Substitutions in a nanobody designed against profilin

The target is profilin from Salmonella enterica.

Target sequence: MQHVDIRSQIITGAWEIDSDMKFCELHGDVAEVFNDATKSFVGVKYSPVLYVGKQVVSGCNYMFVCKQILSTEHKDTHVVKMVVYKPVAGKAEILSVEQLL

Starting nanobody, numbered sequentially rather than by an antibody scheme: QVQLQQSGGGLVQAGGSLRLSCAASGRTSTLLVMGWFRQAPGKEREFVGGIKLYIGDTTYADSVRGRFTISRDDAKATVYLQMNSLKPEDTAVYYCATSNRGRSLDKEGDYAIWGQGTQVTVSS

Folding the sequences together gives this model.
């Protein structure tokens, strides 16, 4: 059980909502994390729609809503919820993708 | 939601080659990893190799490294296992597996969806 002064401890599993979130706009290190996790993909492109928030773990998880555009003939497009994991050291990786639409 | 259909197994002489296919259908756009496992008679299922989809990074078990190659057809949501220089020890039922979570490639517990299995028999 987590004890006591939440402000002084890392709480695994708690999501912190970005109270300043804006559509189609990523800033600073969040933008770097998203780009690092997604830029090398072949056959699919992800465009951020919303950065939702982060979850501190051993590193950090970042939650996004984004467009997923497939390199198909008709450029099939989905809206997905994406979680990106950024370890303390190393490259950001997509941890999970869930199709919303 | 997602189903895996395997094909390409069979009987082959030692030193020969086979190519296994694993075709994903359904909501495949969220899949992040694909792995190959095998189970020989009387043995535990073991990791053969895996791929991080769309990135293309691959990992292989030591016993097959240099002989087996994983490739992907992005347009068809299909992953292939090219098996060269086959040995009688490679005889097993081969399974493909996938997940929409990008954990490890070599742990069978990290895969949510499994193919039906394909028999590969290598005669001496």

Binding was never measured, and every structure and effect described here comes from computational prediction.

The first design changes the binder's tyrosine 54 to arginine, in CDR2, and is predicted to be deleterious. In the starting baseline, Tyr54 lies against target Phe41 and Val44 and forms a main-chain hydrogen bond with Val42. With arginine, the nanobody cannot be placed reliably. A flexible, charged side chain is probably a poor replacement for a ring on this nonpolar patch.

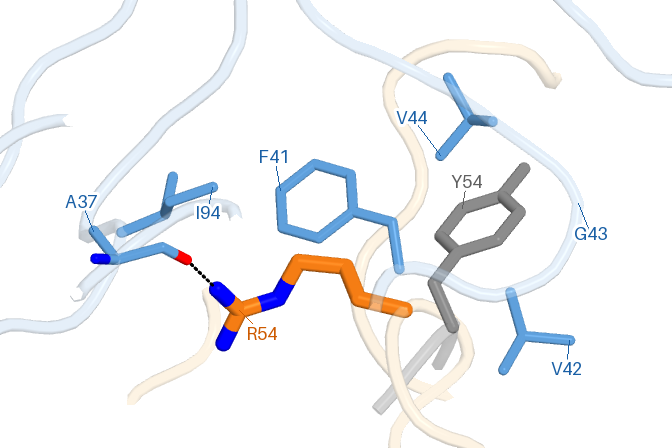
Tyrosine 54 to arginine near target Phe41, Val42 and Val44, with the old side chain gray, the new one orange and the target blue. Here and below, any dashes link polar atoms that lie close in one sampled model; some don't hold up in repeat predictions, and the text doesn't count them.

Changing threonine 30 to serine in CDR1, together with glycine 102 to alanine in CDR3, is predicted to be deleterious. Thr30 rests on target Val97, Glu98 and Gln99, while Gly102 bonds backbone to backbone with target Leu95. One substitution removes a methyl group and the other adds one. No dependable complex results, and either could be responsible.

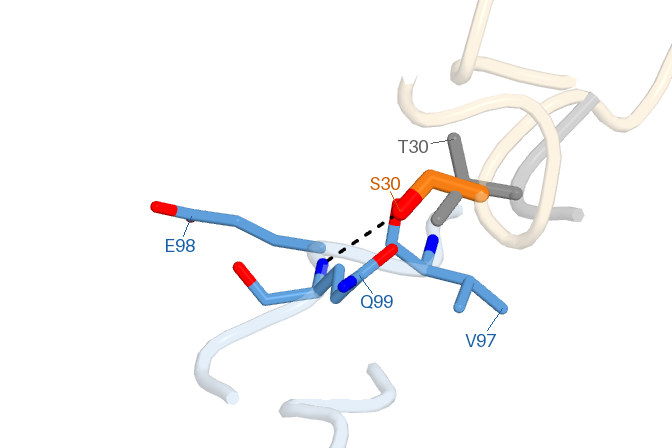
Threonine 30 to serine beside target Val97, Glu98 and Gln99.

Serine 29 to aspartate with leucine 32 to isoleucine, both in CDR1, has a deleterious predicted effect. Ser29 hydrogen-bonds to target Gln68 and touches Leu70, and Leu32 sits against target Ile94, Ser96 and Val97. The variant's placement is uncertain. Charge near Leu70 or altered branching near Ile94 might interfere, but the pair cannot distinguish these explanations.

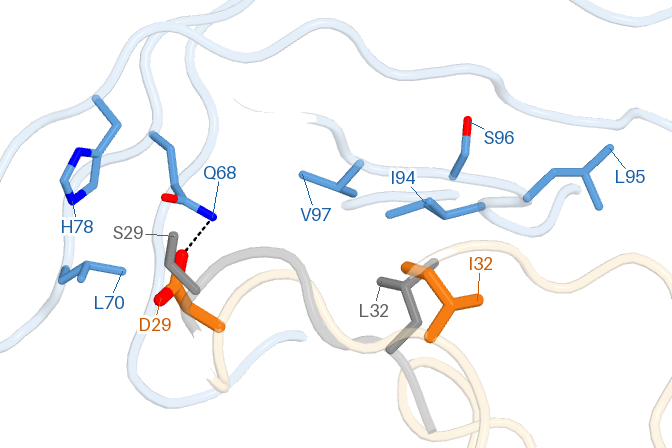
Serine 29 to aspartate and leucine 32 to isoleucine, with target Gln68, Leu70, Ile94, Ser96 and Val97.

Combining serine 29 to tyrosine with arginine 101 to glutamine, in CDR3, is predicted to be deleterious. A large ring replaces the small serine beside target Gln68, and the side chain resting on target Ser96 loses its charge. The model finds no convincing arrangement, leaving both crowding and charge loss as possible causes.

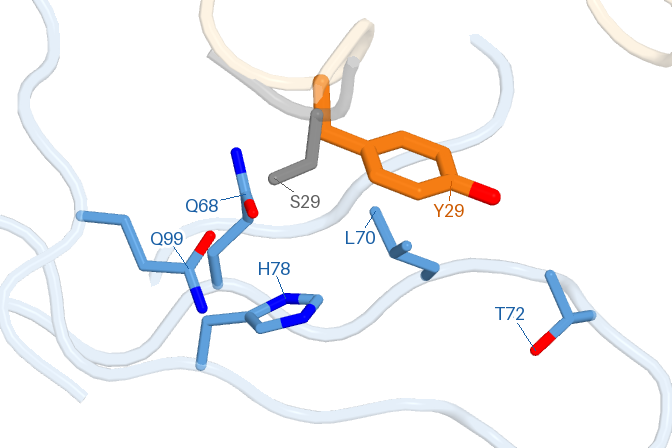
Serine 29 to tyrosine near target Gln68, Leu70 and His78.

On its own, glycine 102 to arginine is predicted to be neutral. The main-chain hydrogen bond to target Leu95 survives, and the new side chain lies along Leu95 and forms a salt bridge with target Glu93. These additions bring no net gain, perhaps because ordering and desolvating an arginine offsets them. Position 102 can thus accept a side chain, but the baseline keeps glycine.

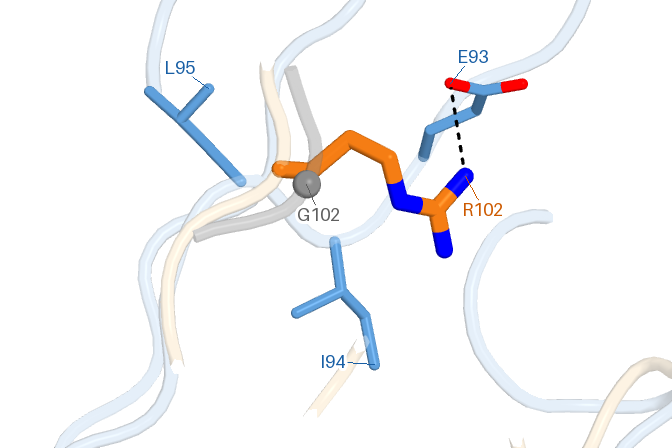
Glycine 102 to arginine with target Glu93, Ile94 and Leu95.

Replacing the binder's arginine 27 with phenylalanine, in CDR1, is predicted to be deleterious. Arg27 only grazes target Gln99, yet the variant has no reliable position on the target. So faint a contact does not explain the result, although an aromatic ring may be ill suited to this polar edge.

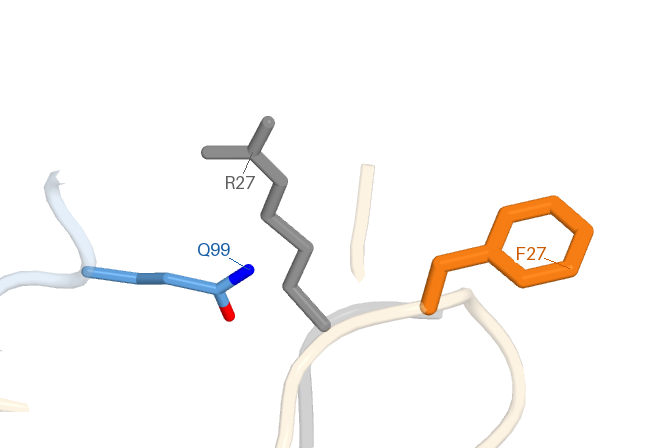
Arginine 27 to phenylalanine near target Gln99, with the variant overlaid on the earlier design's pose.

Serine 29 to arginine, made alone, is predicted to be deleterious. Where serine fits beside target Gln68 and Leu70, arginine leaves the complex poorly defined. Together with the aspartate and tyrosine designs, this suggests limited room at position 29, though only arginine isolates the effect.

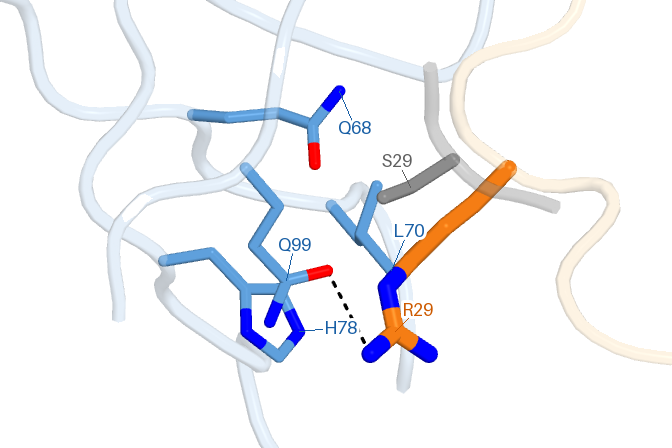
Serine 29 to arginine among target Gln68, Leu70, His78 and Gln99.

The prediction for arginine 101 to alanine is deleterious. Shortening this CDR3 side chain removes the atoms that meet target Ser96, and the nanobody no longer docks convincingly. Its length, its charge or both may matter, which also fits the paired design containing glutamine here.

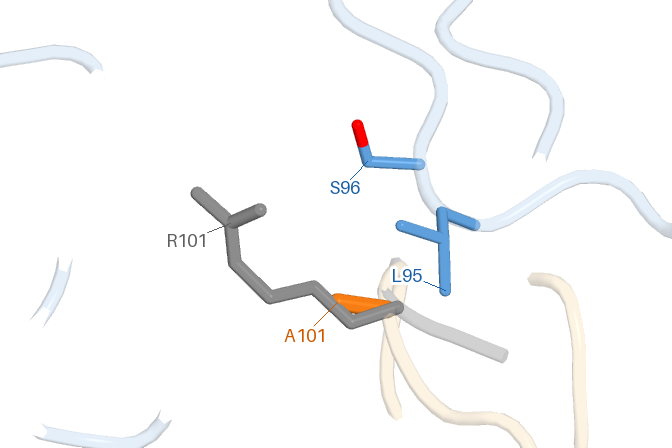
Arginine 101 to alanine beside target Leu95 and Ser96.

Threonine 30 to glycine is predicted to be neutral. Packing against target Val97, Glu98 and Gln99 dwindles to a faint touch on Val97. The binder's Ser29 gives up a hydrogen bond to Gln68 and its contact with Leu70, instead meeting His78 and bonding to Gln99. Binder Asn100 loses its backbone-to-backbone bond with Val97, while framework Asp74 reaches target Gly43. Gains and losses apparently balance, and Thr30 stays.

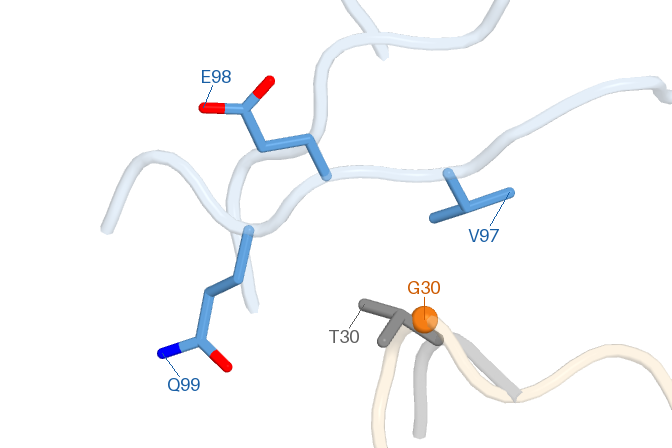
Threonine 30 to glycine beside target Val97, Glu98 and Gln99.

Arginine 27 to glutamate is predicted to be neutral. Both side chains merely brush target Gln99. Since reversing the charge makes little difference while phenylalanine is unfavorable, polarity may count for more here than the sign of the charge. The starting design remains the baseline.

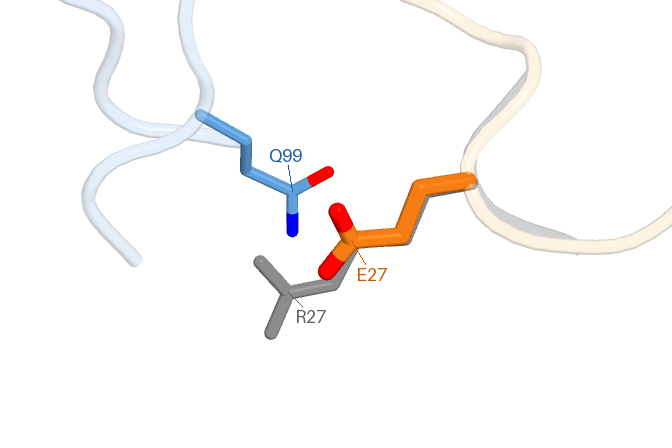
Arginine 27 to glutamate near target Gln99.

Serine 29 to glycine is predicted to be beneficial, and it becomes the new baseline. Glycine keeps the backbone hydrogen bond to target Gln68 but surrenders serine's other bond to it and the contact with Leu70. Elsewhere, binder Tyr54 gains packing on target Val42 and binder Asp74 on Gly43, while Leu32 and Asn100 lose their packing and hydrogen bonds, respectively, with target Val97. Removing the side chain may let the nanobody settle toward the target loop around Val42, consistent with the poor showing of larger residues.

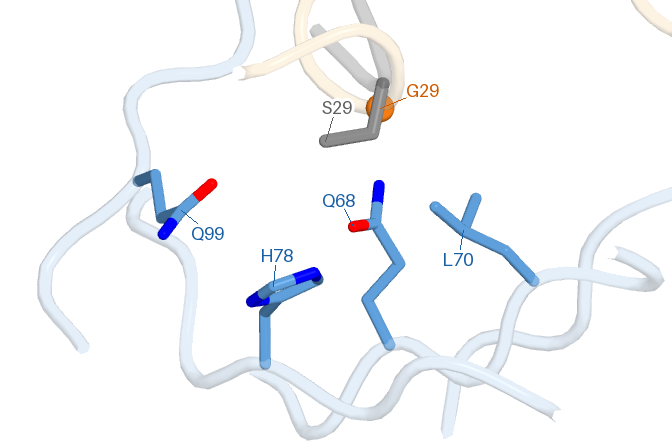
Serine 29 to glycine near target Gln68 and Leu70.

On this baseline, tyrosine 54 to arginine is again predicted to be deleterious. This time the contacts can be compared. Tyrosine covers target Phe41, Val42, Gly43 and Val44, whereas arginine packs only on Phe41 and Val44, although it keeps the main-chain bond to Val42. Framework Arg72 gains a contact with Val42, which does not make up the difference. The broad ring seems to fit this loop better.

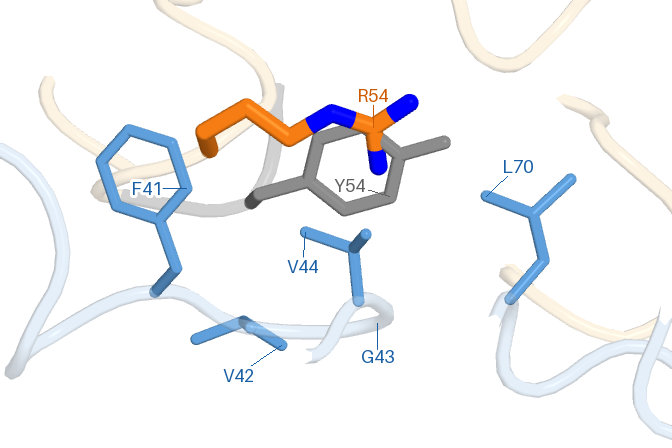
Tyrosine 54 to arginine against target Phe41, Val42, Gly43 and Val44.

Leucine 32 to threonine is predicted to be strongly deleterious. In the baseline, Leu32 contacts Ile94 and Ser96 on a target strand, but with threonine no trustworthy complex emerges. The shorter, more polar side chain probably cannot reproduce leucine's hydrophobic contact with Ile94.

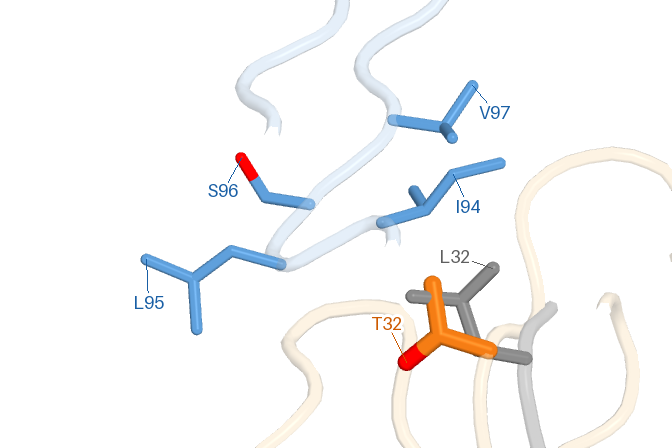
Leucine 32 to threonine beside target Ile94 and Ser96.

Arginine 27 to lysine together with isoleucine 55 to glutamine, in CDR2, is predicted to be beneficial, and both are carried forward. Lys27 packs on target Gln99 as arginine does in the Gly29 baseline, and Gln55 takes over isoleucine's contact with target Phe41. Position 27 stays polar, and position 55 evidently need not be hydrophobic. The unchanged partners do not explain the gain, and neither substitution can be credited alone.

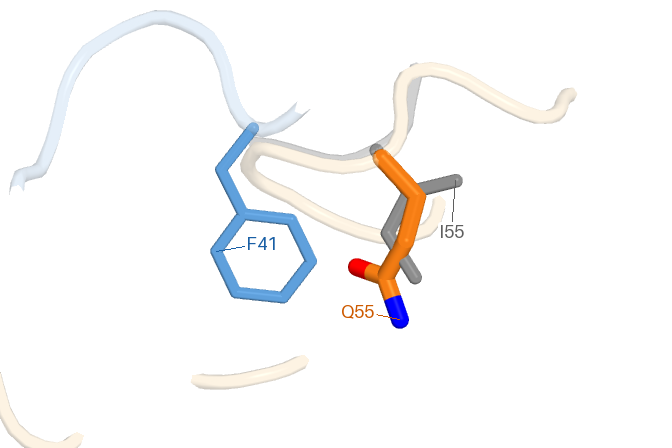
Isoleucine 55 to glutamine beside target Phe41.

Pairing threonine 30 to serine with arginine 103 to leucine, in CDR3, is predicted to be deleterious. Position 30 exchanges packing on target Val97 and Glu98 for a hydrogen bond to the Gln99 backbone, and binder Leu32 regains contact with Val97. Neither residue at 103 touches the target consistently. Lost packing is a doubtful explanation, since glycine at 30 is tolerated in the starting design, and the change at 103 could act indirectly. Neither is kept.

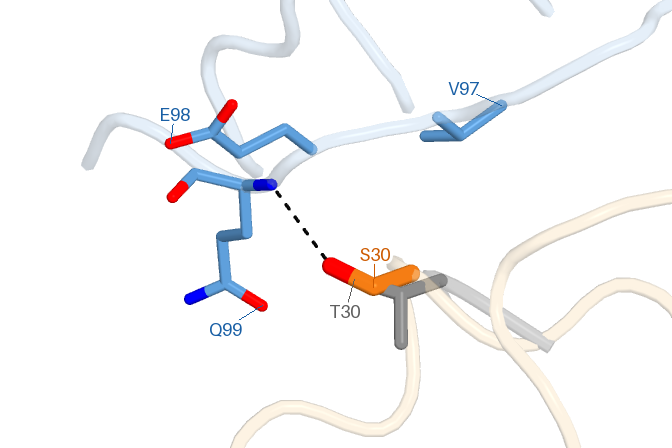
Threonine 30 to serine with target Val97, Glu98 and Gln99.

Lengthening the binder's asparagine 100 to glutamine, in CDR3, is predicted to be beneficial, and the baseline adopts it. Both residues make only glancing contact with target Leu95, Ser96 and Val97, so the contacts offer no explanation. The extra methylene might help the amide support the loop's own conformation.

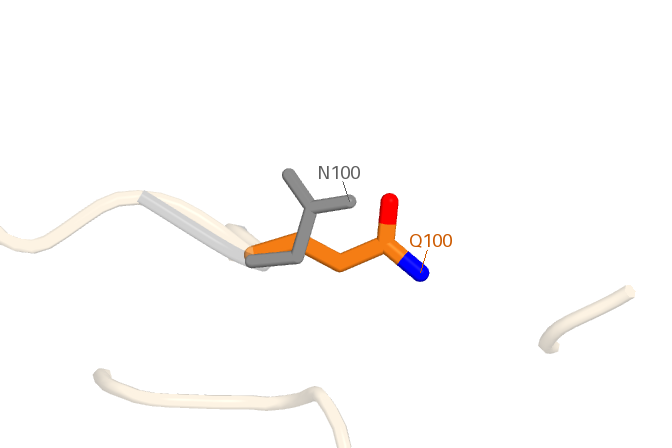
Asparagine 100 to glutamine, with no target residue close enough to be drawn.

Arginine 101 to aspartate is predicted to be strongly deleterious. Either residue only skims target Leu95, though binder Tyr54 loses its contact with target Gly43. A negative charge may be unwelcome near a strand bearing the target's Glu93 and Glu98. Repulsion cannot account for the alanine result, however, so arginine probably contributes something itself, whether positive charge or support for CDR3.

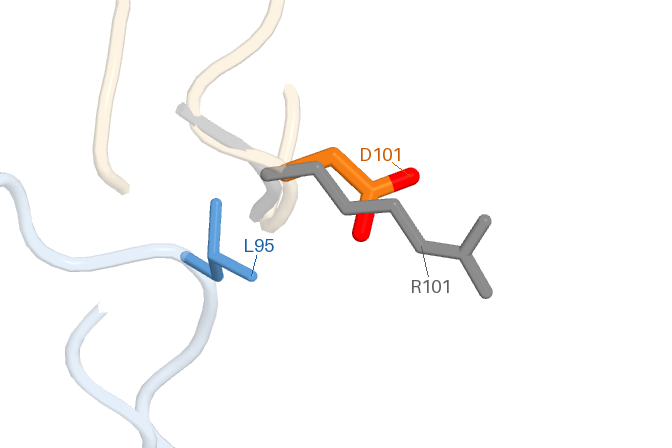
Arginine 101 to aspartate near target Leu95.

Tyrosine 54 to phenylalanine combined with glutamine 100 to phenylalanine has a strongly deleterious predicted effect. Phe54 preserves the packing on target Phe41, Gly43 and Val44 and the main-chain bond to Val42, while Phe100 remains as marginal to the interface as glutamine. The contacts leave the drop unexplained. It could stem from the missing hydroxyl at 54, the bulky ring at 100, or both.

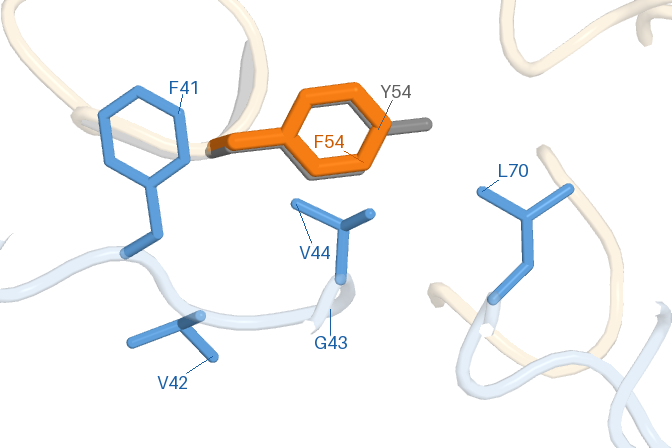
Tyrosine 54 to phenylalanine against target Phe41, Val42, Gly43 and Val44.

Leucine 32 to glutamine is predicted to be strongly deleterious. Leu32 packs against target Ile94, and an amide of similar size in its place leaves the nanobody without a credible docking position. Read alongside threonine, this suggests that the site requires hydrophobic character as well as reach. The baseline keeps leucine.

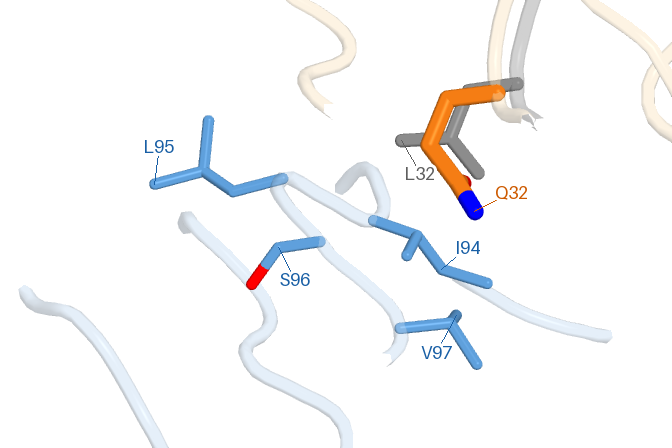
Leucine 32 to glutamine near target Ile94, Leu95, Ser96 and Val97.

The best design overall carries arginine 27 to lysine, serine 29 to glycine, isoleucine 55 to glutamine and asparagine 100 to glutamine. It is predicted to be a large improvement on the start, and its interface is modelled with confidence.

Its sequence is: QVQLQQSGGGLVQAGGSLRLSCAASGKTGTLLVMGWFRQAPGKEREFVGGIKLYQGDTTYADSVRGRFTISRDDAKATVYLQMNSLKPEDTAVYYCATSQRGRSLDKEGDYAIWGQGTQVTVSS

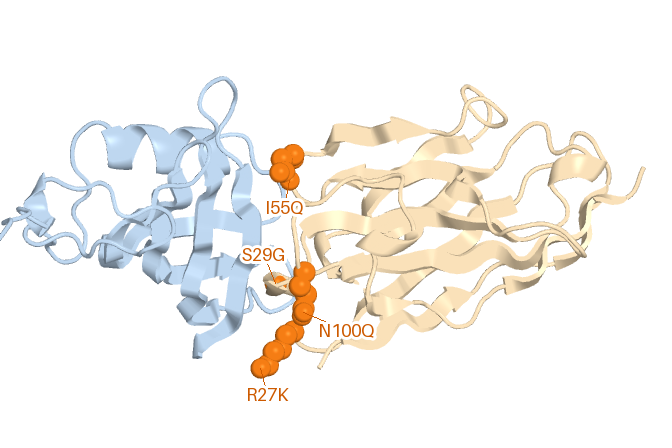
The whole final complex, with the target pale blue, the binder pale orange and the side chains that differ from the start as orange spheres.

The predictions favor a binder that engages both the target loop around Val42 and the strand from Glu93 to Gln99. At the loop, the binder's Tyr54 covers Phe41, Gly43 and Val44 and bonds to the Val42 backbone. Binder Gln55 adds contact with Phe41, while framework Arg72 bonds to the Val42 backbone and Asp74 rests on Gly43. Along the strand, the binder's Leu32 meets Ile94, Lys52 forms a salt bridge with Glu93, Gly102 bonds backbone to backbone with Leu95, and Thr30 and Lys27 touch Val97 and Gln99. Nearby, the backbone of binder Gly29 bonds to target Gln68.

The clearest predicted preferences on the binder are for hydrophobic leucine at 32, tyrosine over arginine at 54, glycine at 29 and arginine at 101. Position 27 suits a polar side chain of either charge, glutamine is favored over asparagine at 100, and positions 30 and 102 allow some latitude. The predictions argue against polar residues at 32, bulk at 29, phenylalanine at 27, and alanine or especially aspartate at 101.